Client: What chemical problem does this site on the copper-binding protein pose for a nanobody?

Consultant: Its strands mix hydrophobic side chains with polar ones, and the adjoining loops carry amides and an aspartate. A binder has to cover the oily parts without stranding polar groups that would otherwise bond to water.

Client: Here is the target: MINTIQAHVIGASRYSMDNGVKGAKVTIMQPSAQDNENQLGNQVSTMSAPYEILDQLHAFAPHMPCPLELDIEFRASGGKATMHVLAARKPSATGGQQQPASNGDKK

And the starting nanobody: EVQLVESGGGLVQAGGSLRLSCVASGITIKNHWMAWYRQPPGNERDWVATIGGDKKIYADSVKGRFTVSRDNAKNTLYLQMNSLEPEDTATYYCWDFNNQIWGQGTLVTVSS

Structure prediction before any mutation:
């Protein structure tokens, strides 16, 4: 079951072991709640992903941390739950676009 | 000393409702990505619902019947389960993705 979320992606890494096991992880952040006295800054979560996810993320690397639209599954295996990233892309534009001022209105 | 404790499970007839609670201690869960999973007898844990900030996401099998929510003042995650079916019979667990911990589970049995 695939669900699409928007998340602030900090980075990603991948691994390929001699026994043929390979995969990746994708790290996201969210701001701490303003009224949460026990948290400061940003909180992080790590997602699993296939090895090839870095091919989709490569173009976004100069802009990280950045918001991306992620297709994910929620999995449980090996005694843990994970968010597993299947695809990544630019966030969808909302109707009535809000553009950055630099290129959209002062060319 | 960090723990999640579920409660509210029990025996209910098909079509009935239950509300599960997951009380957190030793951590503050506000804005955490948290989820409910369930383990039917003899099966692996299946995802039910996730809450992250304001985002709420549901498995197709529970959409429209289940609602995940959070009360930050009580540091508690909830699962409201309506229109229960025998296939909803399972032990329900809460999970905190930020701290990577499970609760102990609460058993829900839905009789036909």
């Amino acid at each position: 079951m695939i669900n699409t979320i928007q998340a602030h992606v900090i980075g990603a890494s991948r691994y390929s072991m001699d026994n043929g096991v390979k995969g990746a992880k994708v790290t996201i952040m969210q701001p701490s709640a303003q009224d949460n006295e026990n948290q400061l800054g940003n909180q992080v979560s790590t997602m699993s992903a296939p090895y090839e996810i870095l091919d989709q993320l490569h173009a976004f690397a100069p802009h990280m941390p950045c918001p991306l639209e992620l297709d994910i599954e929620f999995r449980a295996s090996g005694g843990k739950a994970t968010m597993h990233v299947l695809a990544a892309r630019k966030p969808s534009a909302t109707g009535g676009q809000q553009q950055p001022a630099s290129n959209g209105d002062k060319k | 000393e960090v723990q999640l404790v579920e409660s509210g499970g029990g025996l209910v007839q098909a079509g009935g409702s239950l509300r599960l609670s997951c009380v957190a201690s030793g951590i503050t869960i506000k804005n955490h990505w948290m989820a409910w999973y369930r383990q039917p007898p003899g099966n692996e844990r299946d995802w039910v619902a996730t809450i992250g900030g304001d985002k709420k996401i549901y498995a197709d099998s529970v959409k429209g019947r289940f609602t995940v929510s959070r009360d930050n003042a009580k540091n508690t995650l909830y699962l409201q389960m309506n229109s229960l079916e025998p296939e909803d019979t399972a032990t329900y667990y809460c999970w905190d993705f930020n701290n990577q911990i499970w609760g102990q589970g609460t058993l829900v049995t839905v009789s036909s």

Consultant: Numbering is sequential along each chain, with no antibody scheme. All structures and effects on binding here are computed predictions, not measurements. Each mutant is compared with the parent, the best design so far.

Client: Is T28H+F97L in the binder bad news for binding?

Consultant: Yes, very bad news in the prediction. In the parent, T28 in CDR1 rests against target N36, and F97 in CDR3 covers target F74, A81, T82 and M83. The mutant cannot be placed reliably. Leucine may be too small for that patch, but either mutation could be responsible.

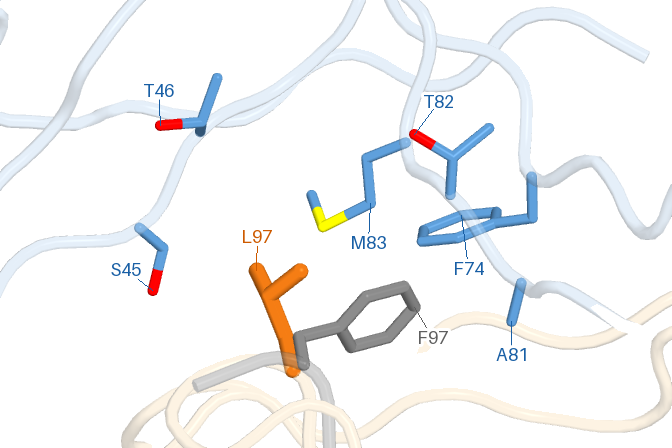
F97L near target F74, A81, T82 and M83, with the old side chain gray, the new one orange and target residues blue. These views use one predicted model apiece and draw its polar contacts as dashes; the text goes by what most predictions agree on, which may be fewer bonds.

Client: Does G52N represent an improvement?

Consultant: Yes, a predicted improvement. Glycine in CDR2 makes no lasting contact, whereas asparagine hydrogen-bonds to target Q30, amide to amide. Binder N31 also gains a bond to the backbone of target P31, and binder W33 reaches target I28. This becomes the parent.

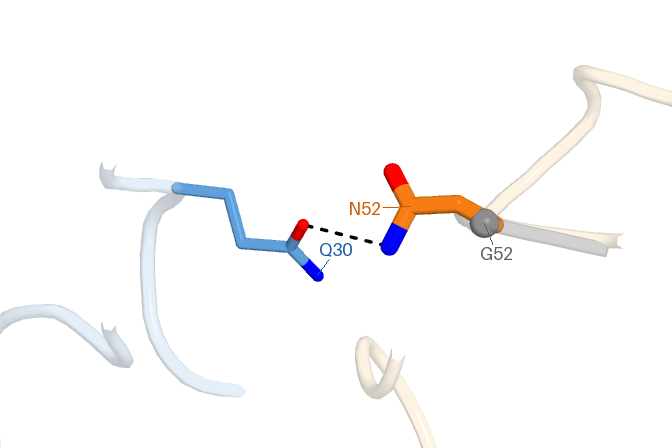
G52N beside target Q30.

Client: If the parent acquires F97K, which way does binding move?

Consultant: Sharply downward, most likely, and no dependable pose emerges. A flexible, charged chain replaces the flat ring on target F74 and M83, probably a poor trade on a hydrophobic surface.

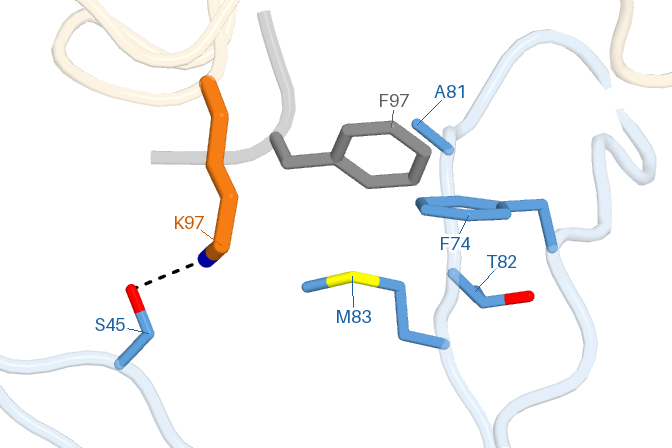
F97K with target F74, A81, T82 and M83.

Client: Does N31V+W33F improve binding, or is it a liability?

Consultant: It is a severe predicted liability. In CDR1, N31 bonds to target Q30 and P31, while W33 lies on target I5, I28 and M83 and also bonds to Q30. Both replacements lose side-chain hydrogen bonding, and phenylalanine covers less area. The pose is too uncertain to say which matters.

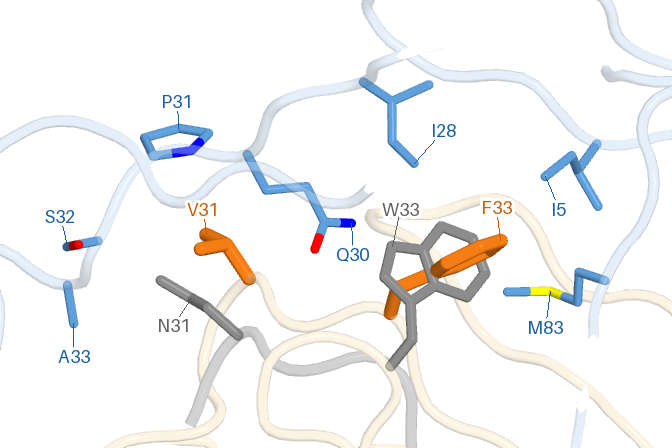
N31V+W33F among target I5, I28, Q30, P31 and M83.

Client: Is T50I bad news?

Consultant: Yes, predicted binding falls steeply, with no trustworthy pose. T50 in CDR2 sits against target F74. Isoleucine might seem a natural partner for that ring, but perhaps its bulk does not fit or the threonine hydroxyl supports the loop.

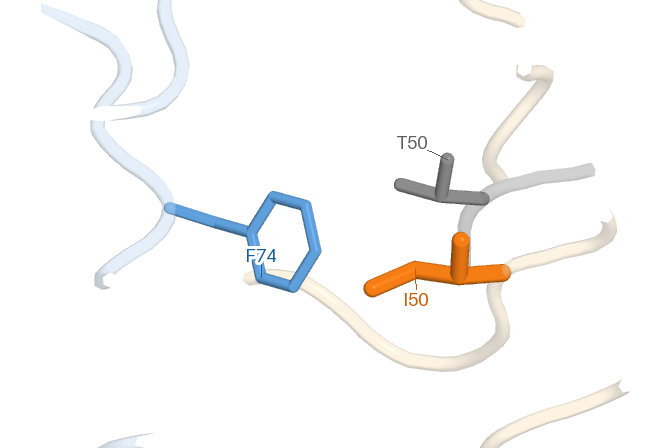
T50I next to target F74.

Client: Is H32Q+K55L an improvement?

Consultant: Yes, as modelled. H32 in CDR1 only grazes target Q30 and Q39, and glutamine holds no contact. In CDR2, K55 brushes target Q6, while leucine brushes the hydrophobic I5. Binder W33 and N98 gain bonds to target S45, though binder N31 loses its bonds to target Q30 and P31. The contacts do not single out a cause, and both mutations carry forward.

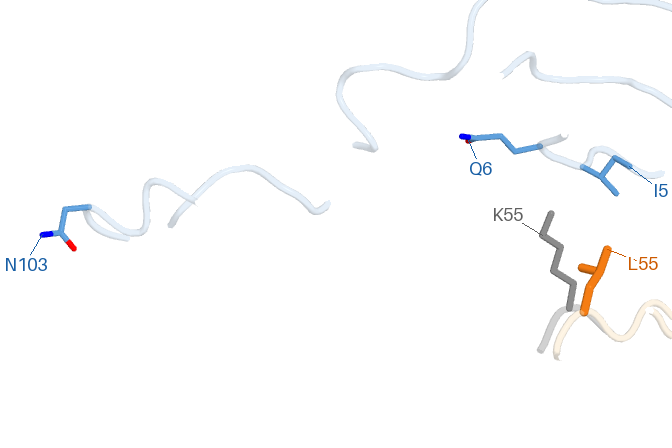
K55L near target I5 and Q6.

Client: Where would N52G+L55Y take binding?

Consultant: Downward, by the prediction. Tyrosine settles on target I5 and bonds to the backbone of Q6, but glycine gives up the bond to target Q30, and binder W33 loses target S45. The new contacts apparently do not cover the losses.

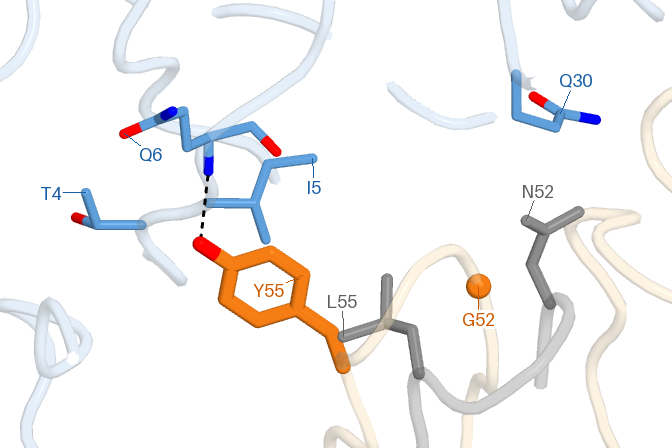
N52G+L55Y with target I5, Q6 and Q30.

Client: Does N52V+A59V help or hurt?

Consultant: It is expected to hurt badly, and the binder finds no convincing placement. Valine cannot replace the bond from N52 to target Q30, and it adds bulk in CDR2 where A59 skims target M1. Either could contribute.

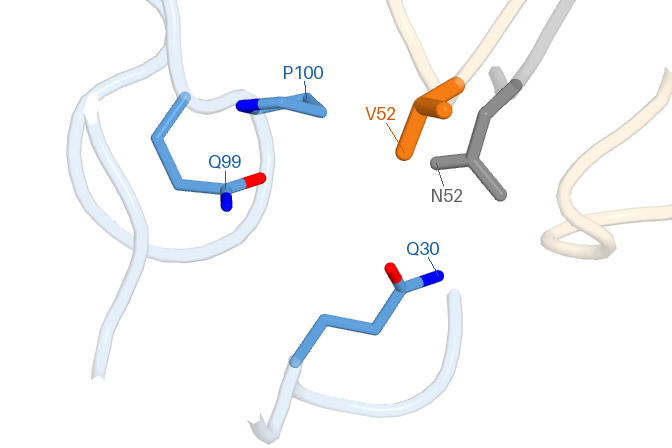
N52V near target Q30, Q99 and P100.

Client: Is N31Y+F97V bad news?

Consultant: Yes, computed binding is far weaker. N31 only skirts the target in this parent, while tyrosine lies on target A33 and N36 and bonds to D35 and the N36 backbone. Yet valine keeps only target M83 from the F97 patch, and framework Y37 stops packing against target R75. I suspect the missing ring outweighs the loop contacts.

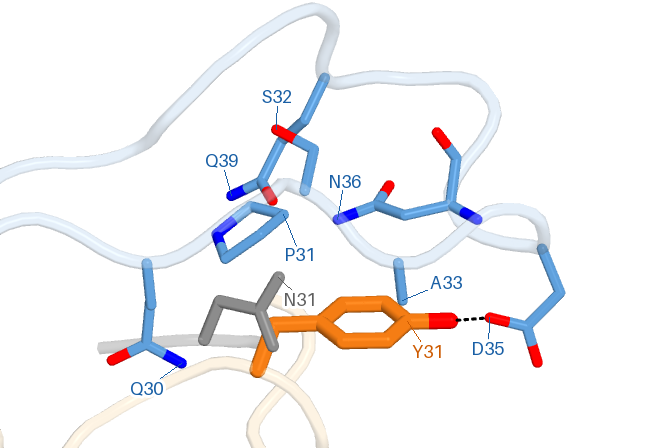
N31Y beside target A33, D35 and N36.

Client: Does L55Y+I57S improve on the parent?

Consultant: No, it is a predicted regression. Tyrosine reaches target I5 and F74, but serine hardly meets target N3 and F74, which I57 in CDR2 covers. Binder W33 also loses target I28 and S45. Serine may be too small and polar here, though the mutations are not separated.

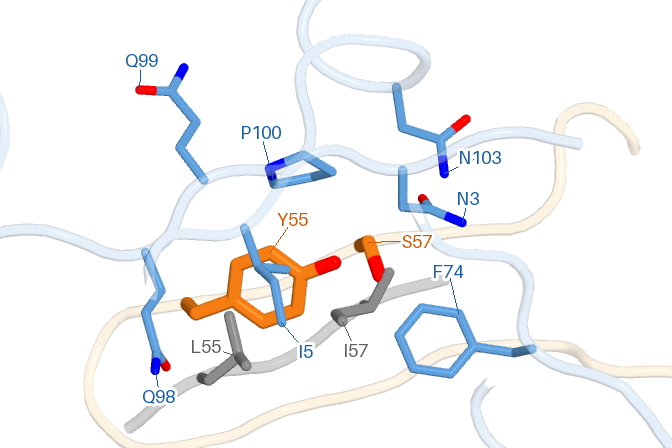
L55Y+I57S with target N3, I5 and F74.

Client: Which direction does binding take with I57R+A59M?

Consultant: Far downward, most likely. Arginine brings charge to the spot where I57 meets target N3 and F74, and methionine lengthens the side chain near target M1. Without a credible pose, poor fit is only a guess.

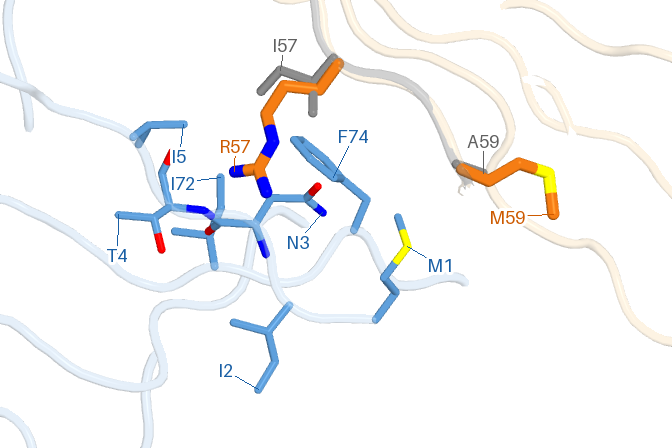
I57R+A59M laid onto the parent's pose, near target M1, N3 and F74.

Client: Is I57F+F97K an asset or a liability?

Consultant: A large liability in the model. F57 adds target I5 to N3 and F74. K97 bonds to the backbone of target T46 but retains only M83 of the old patch. The binder shifts, and its K30 loses a salt bridge to target D35. F97K is already damaging alone, so this says little about I57F.

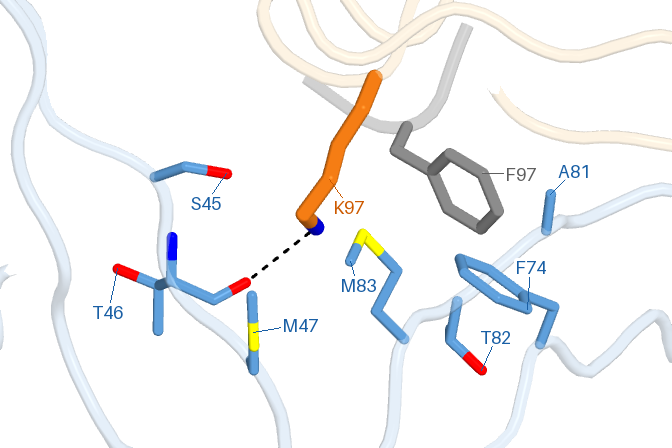
F97K near target T46, F74 and M83.

Client: Is N52G on its own bad news?

Consultant: Yes, predicted binding weakens. The side-chain bond to target Q30 disappears, as does the one from binder W33 to target S45. Binder N31 regains a backbone bond to Q30, apparently without compensating. This reversal isolates the value of the asparagine.

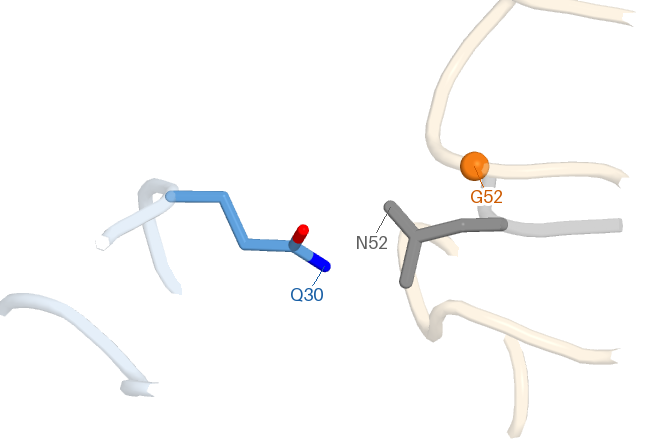
N52G beside target Q30.

Client: Does F97A represent an improvement?

Consultant: No, a large computed regression. Alanine touches target M83 but leaves F74, A81 and T82. Binder Y37 also loses packing on target R75, and binder W95 on target K80, suggesting that the ring helps seat its neighbours.

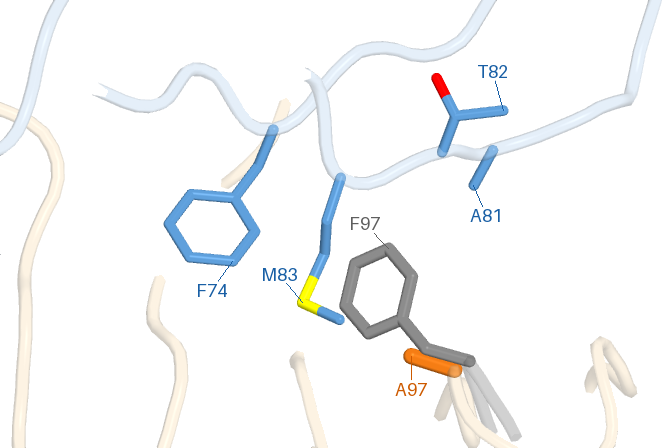
F97A facing target F74, A81, T82 and M83.

Client: How would binding move with N52G+I57F?

Consultant: Steeply downward, the prediction says. The bond from N52 to target Q30 goes again. F57 extends beyond target N3 and F74 to I5 and P100, while binder W33 leaves target I28 and S45 and meets F74. The drop exceeds that of N52G alone, so the larger ring probably adds a cost despite touching more.

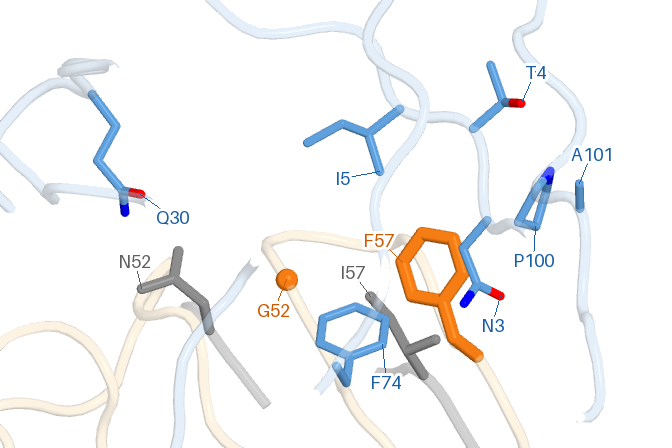
N52G+I57F with target N3, I5, Q30, F74 and P100.

Client: Does K56L+N99R help or hurt?

Consultant: It is predicted to help. Neither position, in CDR2 and CDR3 respectively, holds a target contact before or after. Elsewhere, binder N31 regains its backbone bond to target Q30, binder N98 nestles against target S45, and binder W33 gains target I5 while losing its S45 bond. The effect may be indirect, through loop shape, and cannot be assigned to either mutation. This is the new parent.

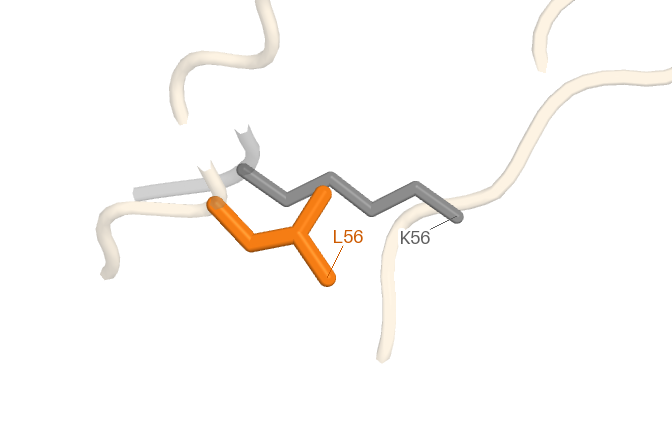
K56L, with no target residue close enough to draw.

Client: Is W33N bad news?

Consultant: Yes, modelled binding drops heavily and the pose is unresolved. Tryptophan spans target I5, I28 and M83, a hydrophobic cluster that a small polar amide presumably cannot cover.

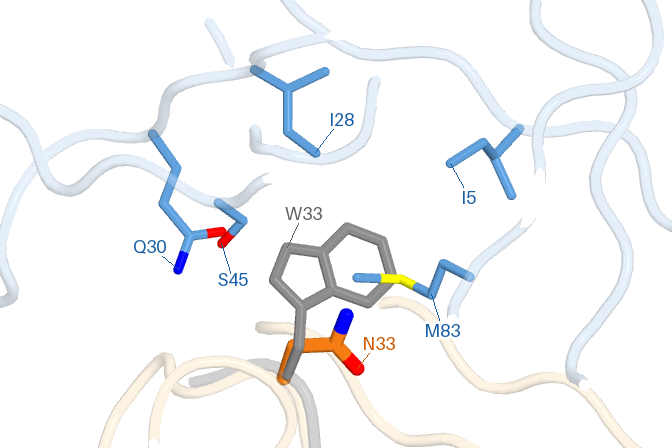
W33N laid onto the parent's pose, near target I5, I28 and M83.

Client: Is K30Y an improvement?

Consultant: No, predicted binding is about the same. Tyrosine in CDR1 keeps the contact with target A33 but forfeits the salt bridge to D35, while binder W33 gains a bond to target Q30. The bridge looks dispensable, or its loss is offset. The parent keeps K30.

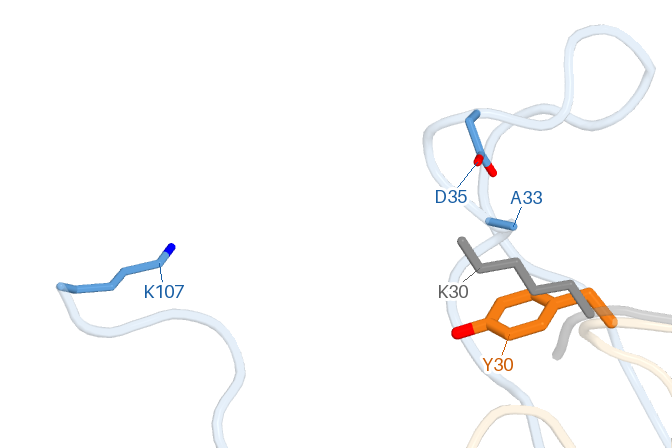
K30Y near target A33 and D35.

Client: Which design comes out best overall?

Consultant: The one carrying H32Q+G52N+K55L+K56L+N99R. It is predicted to bind far better than the start, with a confidently modelled interface.

Its sequence is: EVQLVESGGGLVQAGGSLRLSCVASGITIKNQWMAWYRQPPGNERDWVATINGDLLIYADSVKGRFTVSRDNAKNTLYLQMNSLEPEDTATYYCWDFNRQIWGQGTLVTVSS

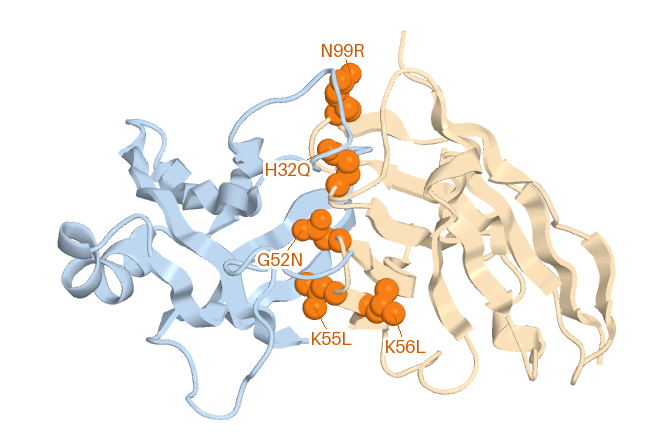
The final complex, with the target pale blue, the binder pale orange and side chains that differ from the start as orange spheres.

Client: So what does this target want from a binder?

Consultant: The predictions favor aromatic cover for its hydrophobic strands: binder F97 over target F74, A81, T82 and M83, and binder W33 over target I5, I28 and M83. Beside target F74, they favor modest side chains, the binder's T50 and I57. Binder Y37, W47, W95 and W102 complete the surface, though they are never varied.

At the polar edge, they favor an amide at binder position 52 to pair with target Q30, while binder N98 bonds to target S45 and position 30 accepts lysine or tyrosine. Q32 with L55, and L56 with R99, are supported only as pairs.

They argue against smaller or charged replacements for F97, a small polar residue for W33, isoleucine at 50 and losing the amide at 52. Extra contacts at the rim are no reason to give up those in the core.